Substitutions in a minibinder against a bacterial ATP-dependent helicase

The target was an ATP-dependent helicase from Pseudomonadota, possibly a single domain of it.

Target sequence: MSRCQARPRGRREPHTVSLFDGPVPVIGLFRNEAEEAAAVGAWIAERLREGCAPDEVGILVRPQGEVARPRAAVKAAGAKGTEFDEKVEVVPGAVSISQMHLAKGLEFRAVAVMACDDEVLPLQERVESVTDEADLEEVYETERHLLYVACTRARDNLWVSGAGAGSEFLRDVTG

Starting binder sequence: EIDVDELTVDEFLYYFRKYLEKYFESEDFKELIKDYKDFSMAEEMETAEKSIRNSNNFEFYKKLFRPILQ

Here is the predicted structure of the unmutated complex.
Amino acid sequence: MSRCQARPRGRREPHTVSLFDGPVPVIGLFRNEAEEAAAVGAWIAERLREGCAPDEVGILVRPQGEVARPRAAVKAAGAKGTEFDEKVEVVPGAVSISQMHLAKGLEFRAVAVMACDDEVLPLQERVESVTDEADLEEVYETERHLLYVACTRARDNLWVSGAGAGSEFLRDVTG
Amino acid sequence: EIDVDELTVDEFLYYFRKYLEKYFESEDFKELIKDYKDFSMAEEMETAEKSIRNSNNFEFYKKLFRPILQ
Repeated sequence: MSRCQARPRGRREPHTVSLFDGPVPVIGLFRNEAEEAAAVGAWIAERLREGCAPDEVGILVRPQGEVARPRAAVKAAGAKGTEFDEKVEVVPGAVSISQMHLAKGLEFRAVAVMACDDEVLPLQERVESVTDEADLEEVYETERHLLYVACTRARDNLWVSGAGAGSEFLRDVTG
Repeated sequence: EIDVDELTVDEFLYYFRKYLEKYFESEDFKELIKDYKDFSMAEEMETAEKSIRNSNNFEFYKKLFRPILQ
């Protein structure tokens, strides 16, 4: 009841709670990687100012080749970062940086999913590796599920962004 | 046809689990994760449910999931 806001009545049913109030996800498409990283860095700094510990923040990207973008964001936030390998280990005092598929089983208070660009998500290498329409559809569905899993690592605050044209998956949520 | 915008969160979670199970059993996904033994469907759903039950996240996930339900 401490968050009762003292406004509209009837928002909460007396039975089981199906949903709870939470922050609105931020979805952004930036002109370039530098602008994305600066914006994510500012967003992280806000989470830290609000009381998130750095190790309660995660930044996820699809391929290893895009990890420089989370690094730049953590630097812009003035925070310390740590990057996952197969040994997925959260380091106290550091923002976690990871590929999407390594984040399974993790939970953060805040997650930024970066680099949701055209040809980066879905992973272009996988798209190009198939010749059959049915196999192509499976690649798209699997890549979309990876994005779902990445986003759901965020307990409270979610950020999703890309640079340039943007992933087709981002267009599904901005329309 | 399913109208995603009319789903309750519990109905959405039912479809989400059904489709997640389908994809975890696909050959494409098995190949993607074959070197990672720690996968638990139950843990993934538990974590996802917490995020999905956030009202604003729920609206986001409905939009993202709509193409899958067609």

All structures and effects on binding described here were predicted by computation, and none was measured in a laboratory.

Round 1 introduced p.Glu27Gln/p.Phe60Leu into the starting binder. Glu27 grazed target Glu138, while Phe60 sat among target Ile27, Cys151, Leu158, Val160 and Val173. Affinity was expected to stay about the same, so the starting design remained the current lead. Gln27 stayed peripheral, and Leu60 met target Val26, Ile27 and Leu158, suggesting that this hydrophobic patch could accept a smaller nonpolar side chain.

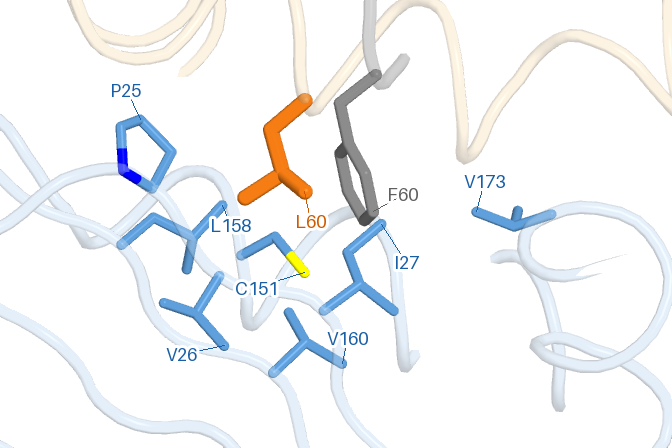
The p.Phe60Leu site with target Ile27, Cys151, Leu158 and Val173, showing the old side chain in gray, the new one in orange and target residues in blue. Each close-up shows one of several predicted models, with close polar atoms joined by dashes; the text counts only contacts that most of the models share.

Round 2 tested p.Phe39Trp/p.Asn54Arg. Phe39 lay at the fringe of target Lys104, and Asn54 rested against target Phe20 and Gly22. No appreciable change in affinity was predicted, and neither substitution was kept. Trp39 leaned on Lys104, and Arg54 hydrogen-bonded to the backbone of target Arg155. Repulsion between the arginines may have offset these gains.

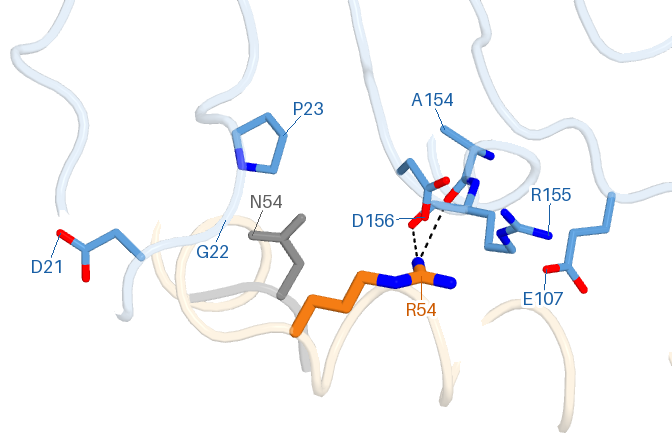
The p.Asn54Arg site with target Gly22, Arg155 and Asp156.

In round 3, p.Leu64Lys replaced a helix 4 leucine that contacted target Leu147, Tyr148 and Val173 and made a backbone hydrogen bond to target Arg144. The substitution was expected to reduce affinity and was dropped. The variant could not be placed reliably on the target, plausibly because a charge is costly to bury among nonpolar side chains.

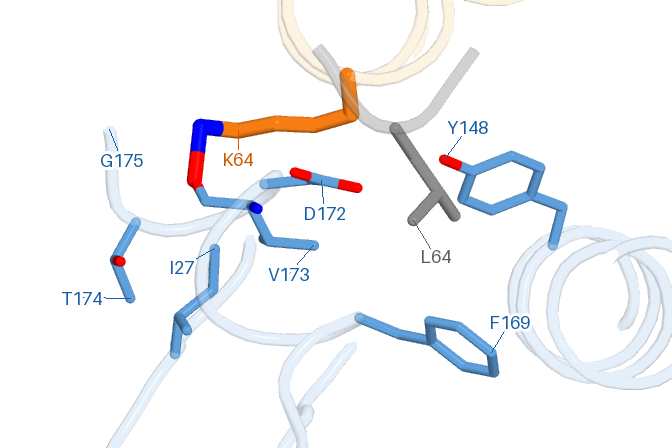
The p.Leu64Lys site with target Tyr148, Phe169 and Val173.

Round 4 examined p.Asn56Tyr in a binder loop, where Asn56 hydrogen-bonded to the backbone of target Gly22 and touched Pro23 and Val24. Predicted affinity was essentially unchanged, as was the current lead. Tyr56 lay along the same target residues without the hydrogen bond, so its larger surface may have compensated.

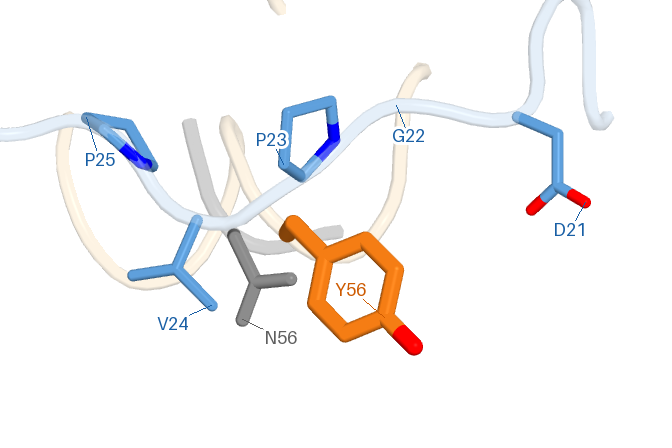
The p.Asn56Tyr site with target Gly22, Pro23 and Val24.

Round 5 combined p.Tyr36His/p.Asn56Ile, changing a tyrosine that rested on target Lys104 and the same asparagine beside target Gly22. The pair was expected to have little effect on affinity and was not retained. His36 still reached Lys104, and Ile56 touched target Gly22 and Pro23. The Asn56 hydrogen bond again appeared dispensable.

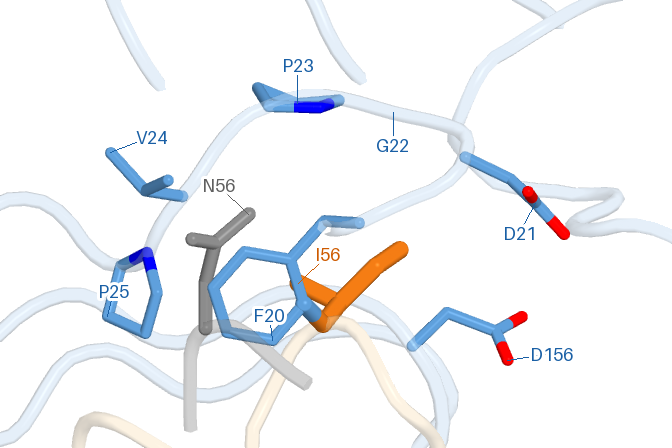
The p.Asn56Ile site with target Gly22, Pro23 and Val24.

Round 6 brought p.Leu20Glu/p.Ser51Asn. Leu20, in helix 1, only brushed target His145, while Ser51, in helix 3, touched target Thr152 and hydrogen-bonded to the Ala154 backbone. The pair was expected to enhance affinity, and the variant became the current lead. Glu20 formed a hydrogen bond with His145. Asn51 bonded to target Glu107 and the backbones of Thr152 and Ala154. Both side chains probably reached polar partners that their predecessors could not use, although their contributions were not separated.

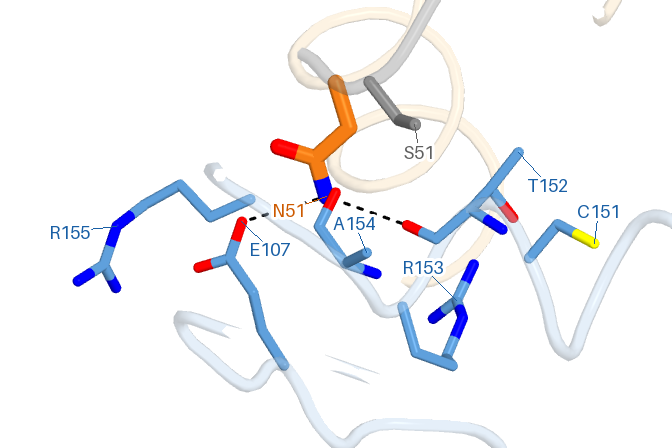
The p.Ser51Asn site with target Glu107, Thr152 and Ala154.

Round 7 applied p.Glu44Gln/p.Leu64Phe. Glu44, in helix 3, formed a salt bridge with target Arg153, hydrogen-bonded to the Gly105 backbone and touched Lys104. Leu64 occupied the site lined by target Leu147, Tyr148 and Val173. A reduction in affinity was expected, and the pair was discarded. Gln44 touched target Val149 and made a backbone hydrogen bond to Arg153, but the salt bridge was gone. Phe64 kept the leucine's neighbors without its backbone bond to target Arg144. Either the lost charge or the added bulk could have been responsible.

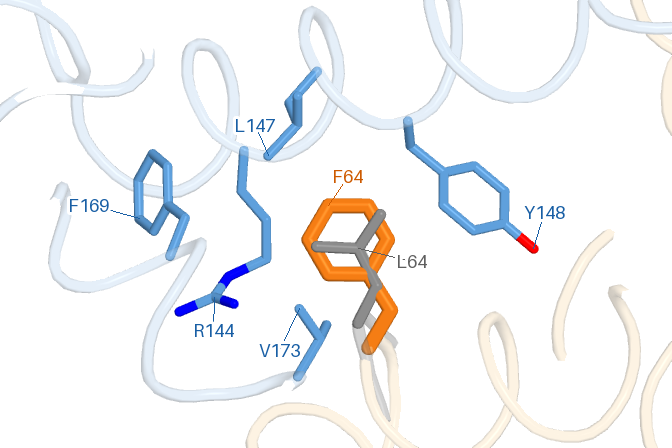
The p.Leu64Phe site with target Leu147, Tyr148 and Val173.

In round 8, p.Ala48Pro/p.Asn57Asp altered an alanine facing target Thr152 and an asparagine against target Pro25. This variant was expected to reduce affinity greatly and was set aside. No dependable binding arrangement emerged. Proline may have distorted helix 3, or aspartate may have been unfavorable near target Asp156.

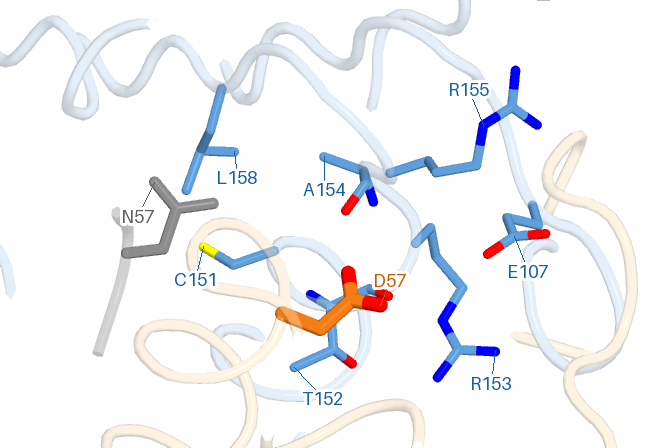
The p.Asn57Asp site with target Ala154, Arg155 and Leu158, with the variant superposed on the earlier design's pose.

Round 9 tested p.Asn57His alone, at the start of helix 4, where the asparagine touched target Pro25. It was expected to enhance affinity greatly and gave the new current lead. His57 kept that contact and added a hydrogen bond to the backbone of target Asp156, suggesting that its ring could serve both a nonpolar surface and a polar partner. Farther away, binder Ser26 and the Glu27 backbone gained hydrogen bonds to target Glu138, perhaps through a shift in how the binder sat.

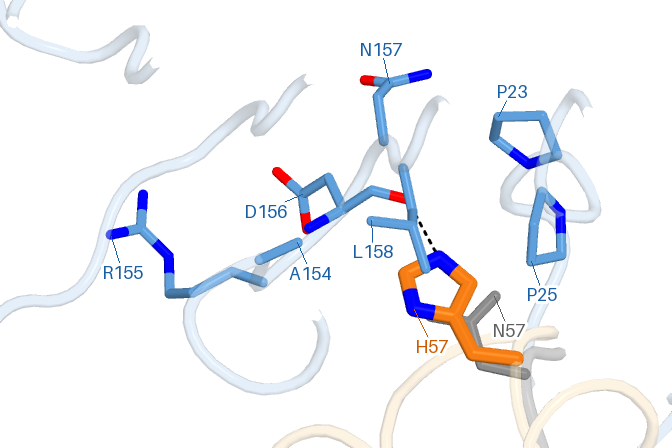
The p.Asn57His site with target Pro25 and Asp156.

Round 10 paired p.Tyr61Phe/p.Pro67Met in helix 4. Tyr61 lay against target Tyr148, Cys151 and Thr152 and hydrogen-bonded to the backbones of the latter two. Pro67 skimmed target Arg144 and Asp172. A large reduction in affinity was expected, so the current lead stood. Met67 reached target Arg144, Leu147 and Phe169, but Phe61 lost the hydrogen bonds and the Tyr148 contact. The added nonpolar contact apparently did not make up for these losses.

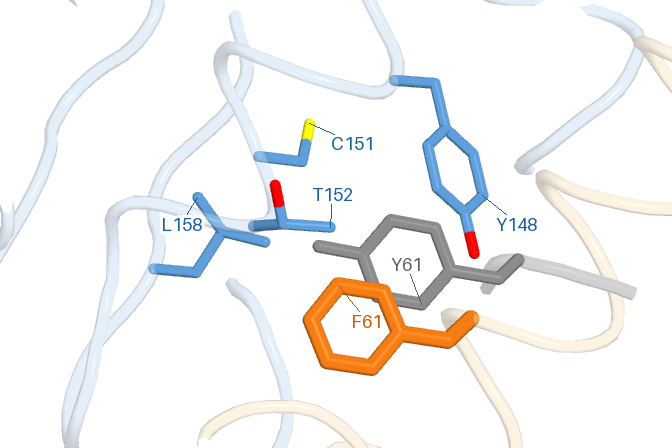
The p.Tyr61Phe site with target Tyr148, Cys151 and Thr152.

Round 11 introduced p.Glu27Leu/p.Asn56His. The Glu27 backbone bonded to target Glu138, while Asn56 touched target Phe20, Gly22 and Val24 and bonded to the Gly22 backbone. The pair was expected to reduce affinity and was not adopted. His56 stayed on that target loop without the hydrogen bond. Leu27 hardly reached Glu138, and binder Ser26 and Asp28 lost contact with it. Since position 56 had tolerated other residues, loosening around Glu138 was a plausible but unproven cause.

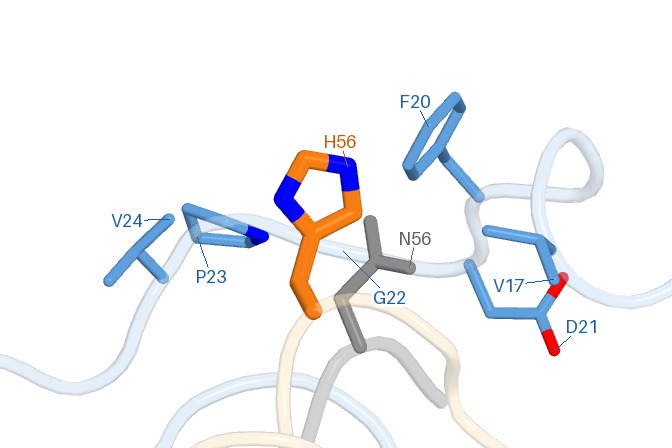
The p.Asn56His site with target Phe20, Gly22, Pro23 and Val24.

Round 12 examined p.Thr8Ser/p.Tyr61Phe. Thr8, in a loop, had no lasting target contact, whereas Tyr61 bonded to the backbones of target Cys151 and Thr152. Reduced affinity was expected, and the variant was dropped. Ser8 likewise stayed clear of the target. Phe61 kept the ring contacts but not the hydrogen bonds, making it the likelier cause.

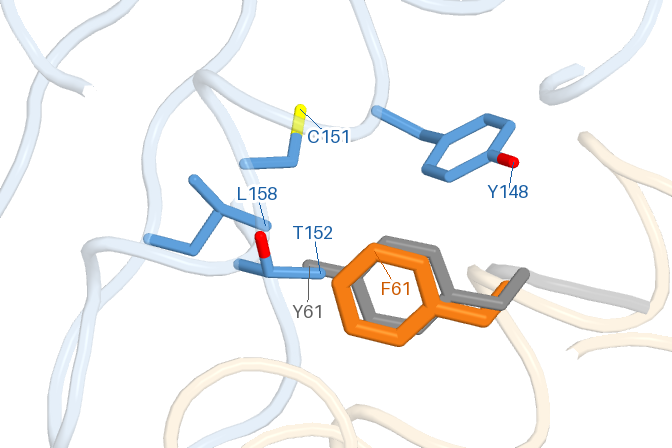
The p.Tyr61Phe site with target Tyr148, Cys151, Thr152 and Leu158.

Round 13 isolated p.Tyr61Phe, removing only the hydroxyl from the ring beside target Tyr148, Cys151 and Thr152. This too was expected to reduce affinity, and Tyr61 was retained. Phe61 touched all of these residues and made a backbone hydrogen bond to Tyr148, but the bonds to Cys151 and Thr152 disappeared. The hydroxyl therefore seemed to supply anchoring that the ring alone could not.

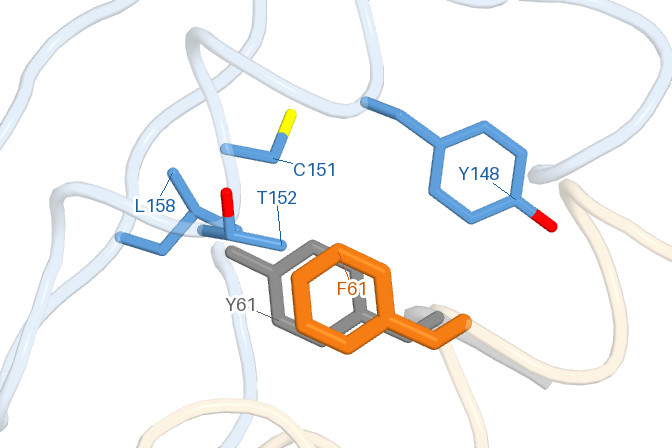
The p.Tyr61Phe substitution beside target Tyr148, Cys151 and Thr152.

Round 14 revisited p.Leu64Lys, now in the current lead, where the leucine contacted target Arg144, Leu147, Tyr148 and Val173. It was expected to reduce affinity sharply and was not carried forward. Lys64 left those partners and only grazed target Phe169 and Leu170. As in round 3, the site appeared unsuited to a positive charge, perhaps more so with Arg144 nearby.

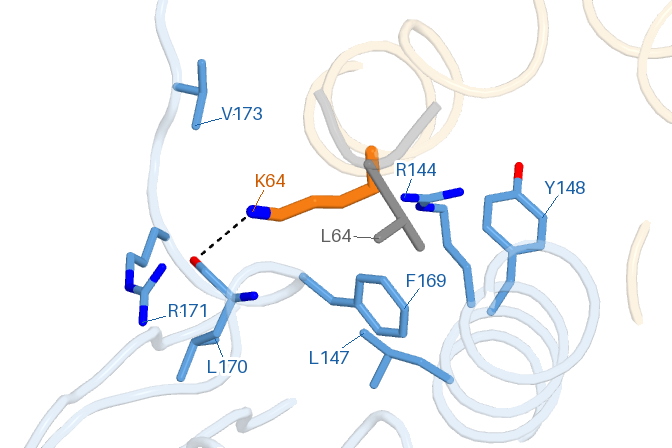
The p.Leu64Lys site with target Arg144, Leu147, Tyr148, Phe169 and Leu170.

Round 15 tested p.Glu6Asp/p.Ile68Val. Glu6 had no persistent target partner, and Ile68 rested on target Arg144. Affinity was expected to remain similar, leaving the current lead in place. Asp6 remained outside the interface and Val68 still touched Arg144, so shortening these peripheral side chains seemed to cost little.

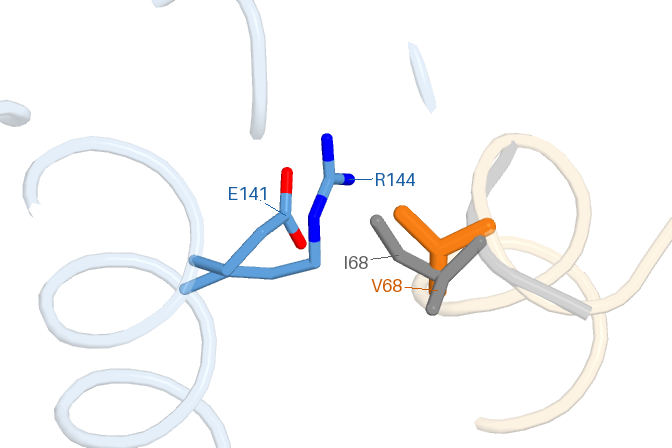
The p.Ile68Val site with target Glu141 and Arg144.

In round 16, p.Tyr23Ile/p.Phe65Val replaced a helix 1 tyrosine against target Thr142 and His145 and a helix 4 phenylalanine against target Arg144 and Tyr148. The pair was expected to enhance affinity and became the current lead. Ile23 kept only His145 and Val65 only Tyr148, while binder Phe16 and Phe24 gained contact with His145. The smaller side chains may have let neighboring rings settle against the target helix, though neither substitution was tested alone.

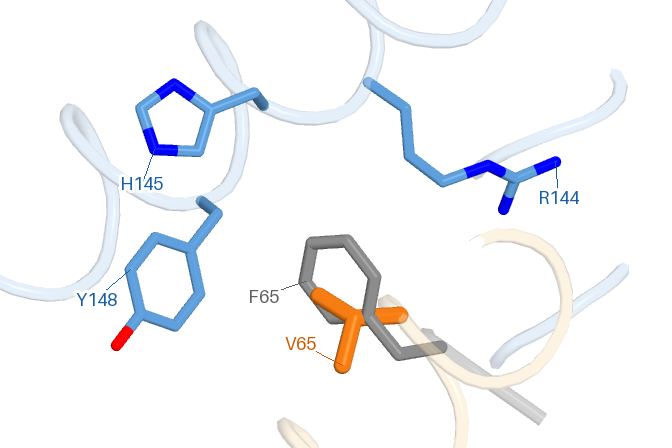
The p.Phe65Val site with target Arg144, His145 and Tyr148.

Round 17 applied p.Glu44Ile/p.Lys50Arg. Glu44 formed a salt bridge with target Arg153 and also contacted Lys104, Gly105 and Val149, while Lys50 formed a salt bridge with target Glu107. The variant was expected to reduce affinity severely and was discarded. Its position on the target was too uncertain to assign contacts. Arginine preserved the charge at position 50, so loss of the Glu44 carboxylate was the likelier cause, consistent with round 7.

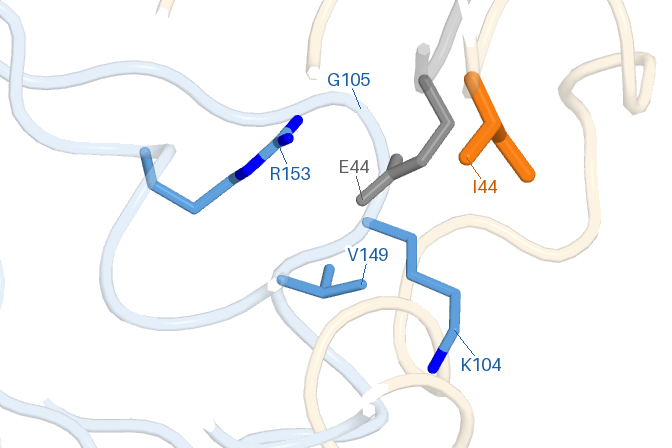
The p.Glu44Ile site with target Lys104, Gly105, Val149 and Arg153, with the variant superposed on the earlier design's pose.

The best design overall came from round 16 and carried p.Leu20Glu/p.Tyr23Ile/p.Ser51Asn/p.Asn57His/p.Phe65Val. Together these substitutions were expected to enhance affinity greatly over the starting binder, and the interface was predicted with confidence.

Final binder sequence: EIDVDELTVDEFLYYFRKYEEKIFESEDFKELIKDYKDFSMAEEMETAEKNIRNSNHFEFYKKLVRPILQ

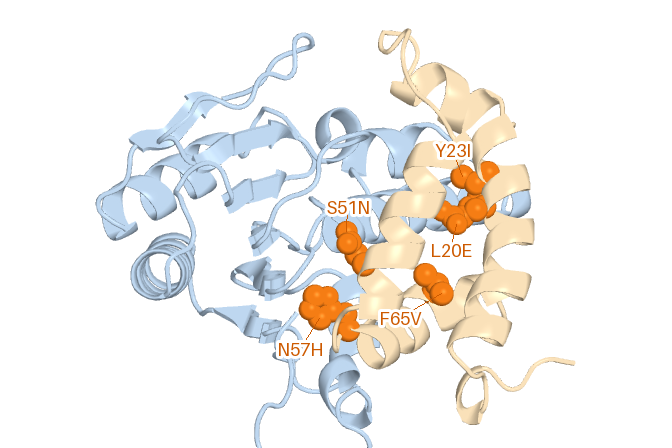
The whole final complex, with the target in pale blue, the binder in pale orange and side chains that differ from the start as orange spheres.

The predictions favored a binder whose helix 4 combined nonpolar packing with hydrogen bonds to the target backbone. The clearest preferences, each tested alone, were histidine at binder position 57 for target Pro25 and Asp156, tyrosine at 61 for target Cys151 and Thr152, and leucine rather than lysine at 64 for target Leu147, Tyr148 and Val173. Position 60 accommodated phenylalanine or leucine against target Ile27 and Leu158.

Evidence from paired substitutions favored polar partners around this core: binder Glu44 for target Arg153, Asn51 for target Glu107 and Thr152, and Glu20 for target His145. Compact nonpolar residues at binder positions 23 and 65 suited target His145 and Tyr148. Salt bridges from binder Asp28 to target Arg126 and from binder Lys50 to target Glu107 completed the interface, although neither was probed alone. The predictions argued against placing a positive charge at binder position 64 or removing the Tyr61 hydroxyl and, less directly, against neutralizing Glu44 or combining proline at 48 with aspartate at 57.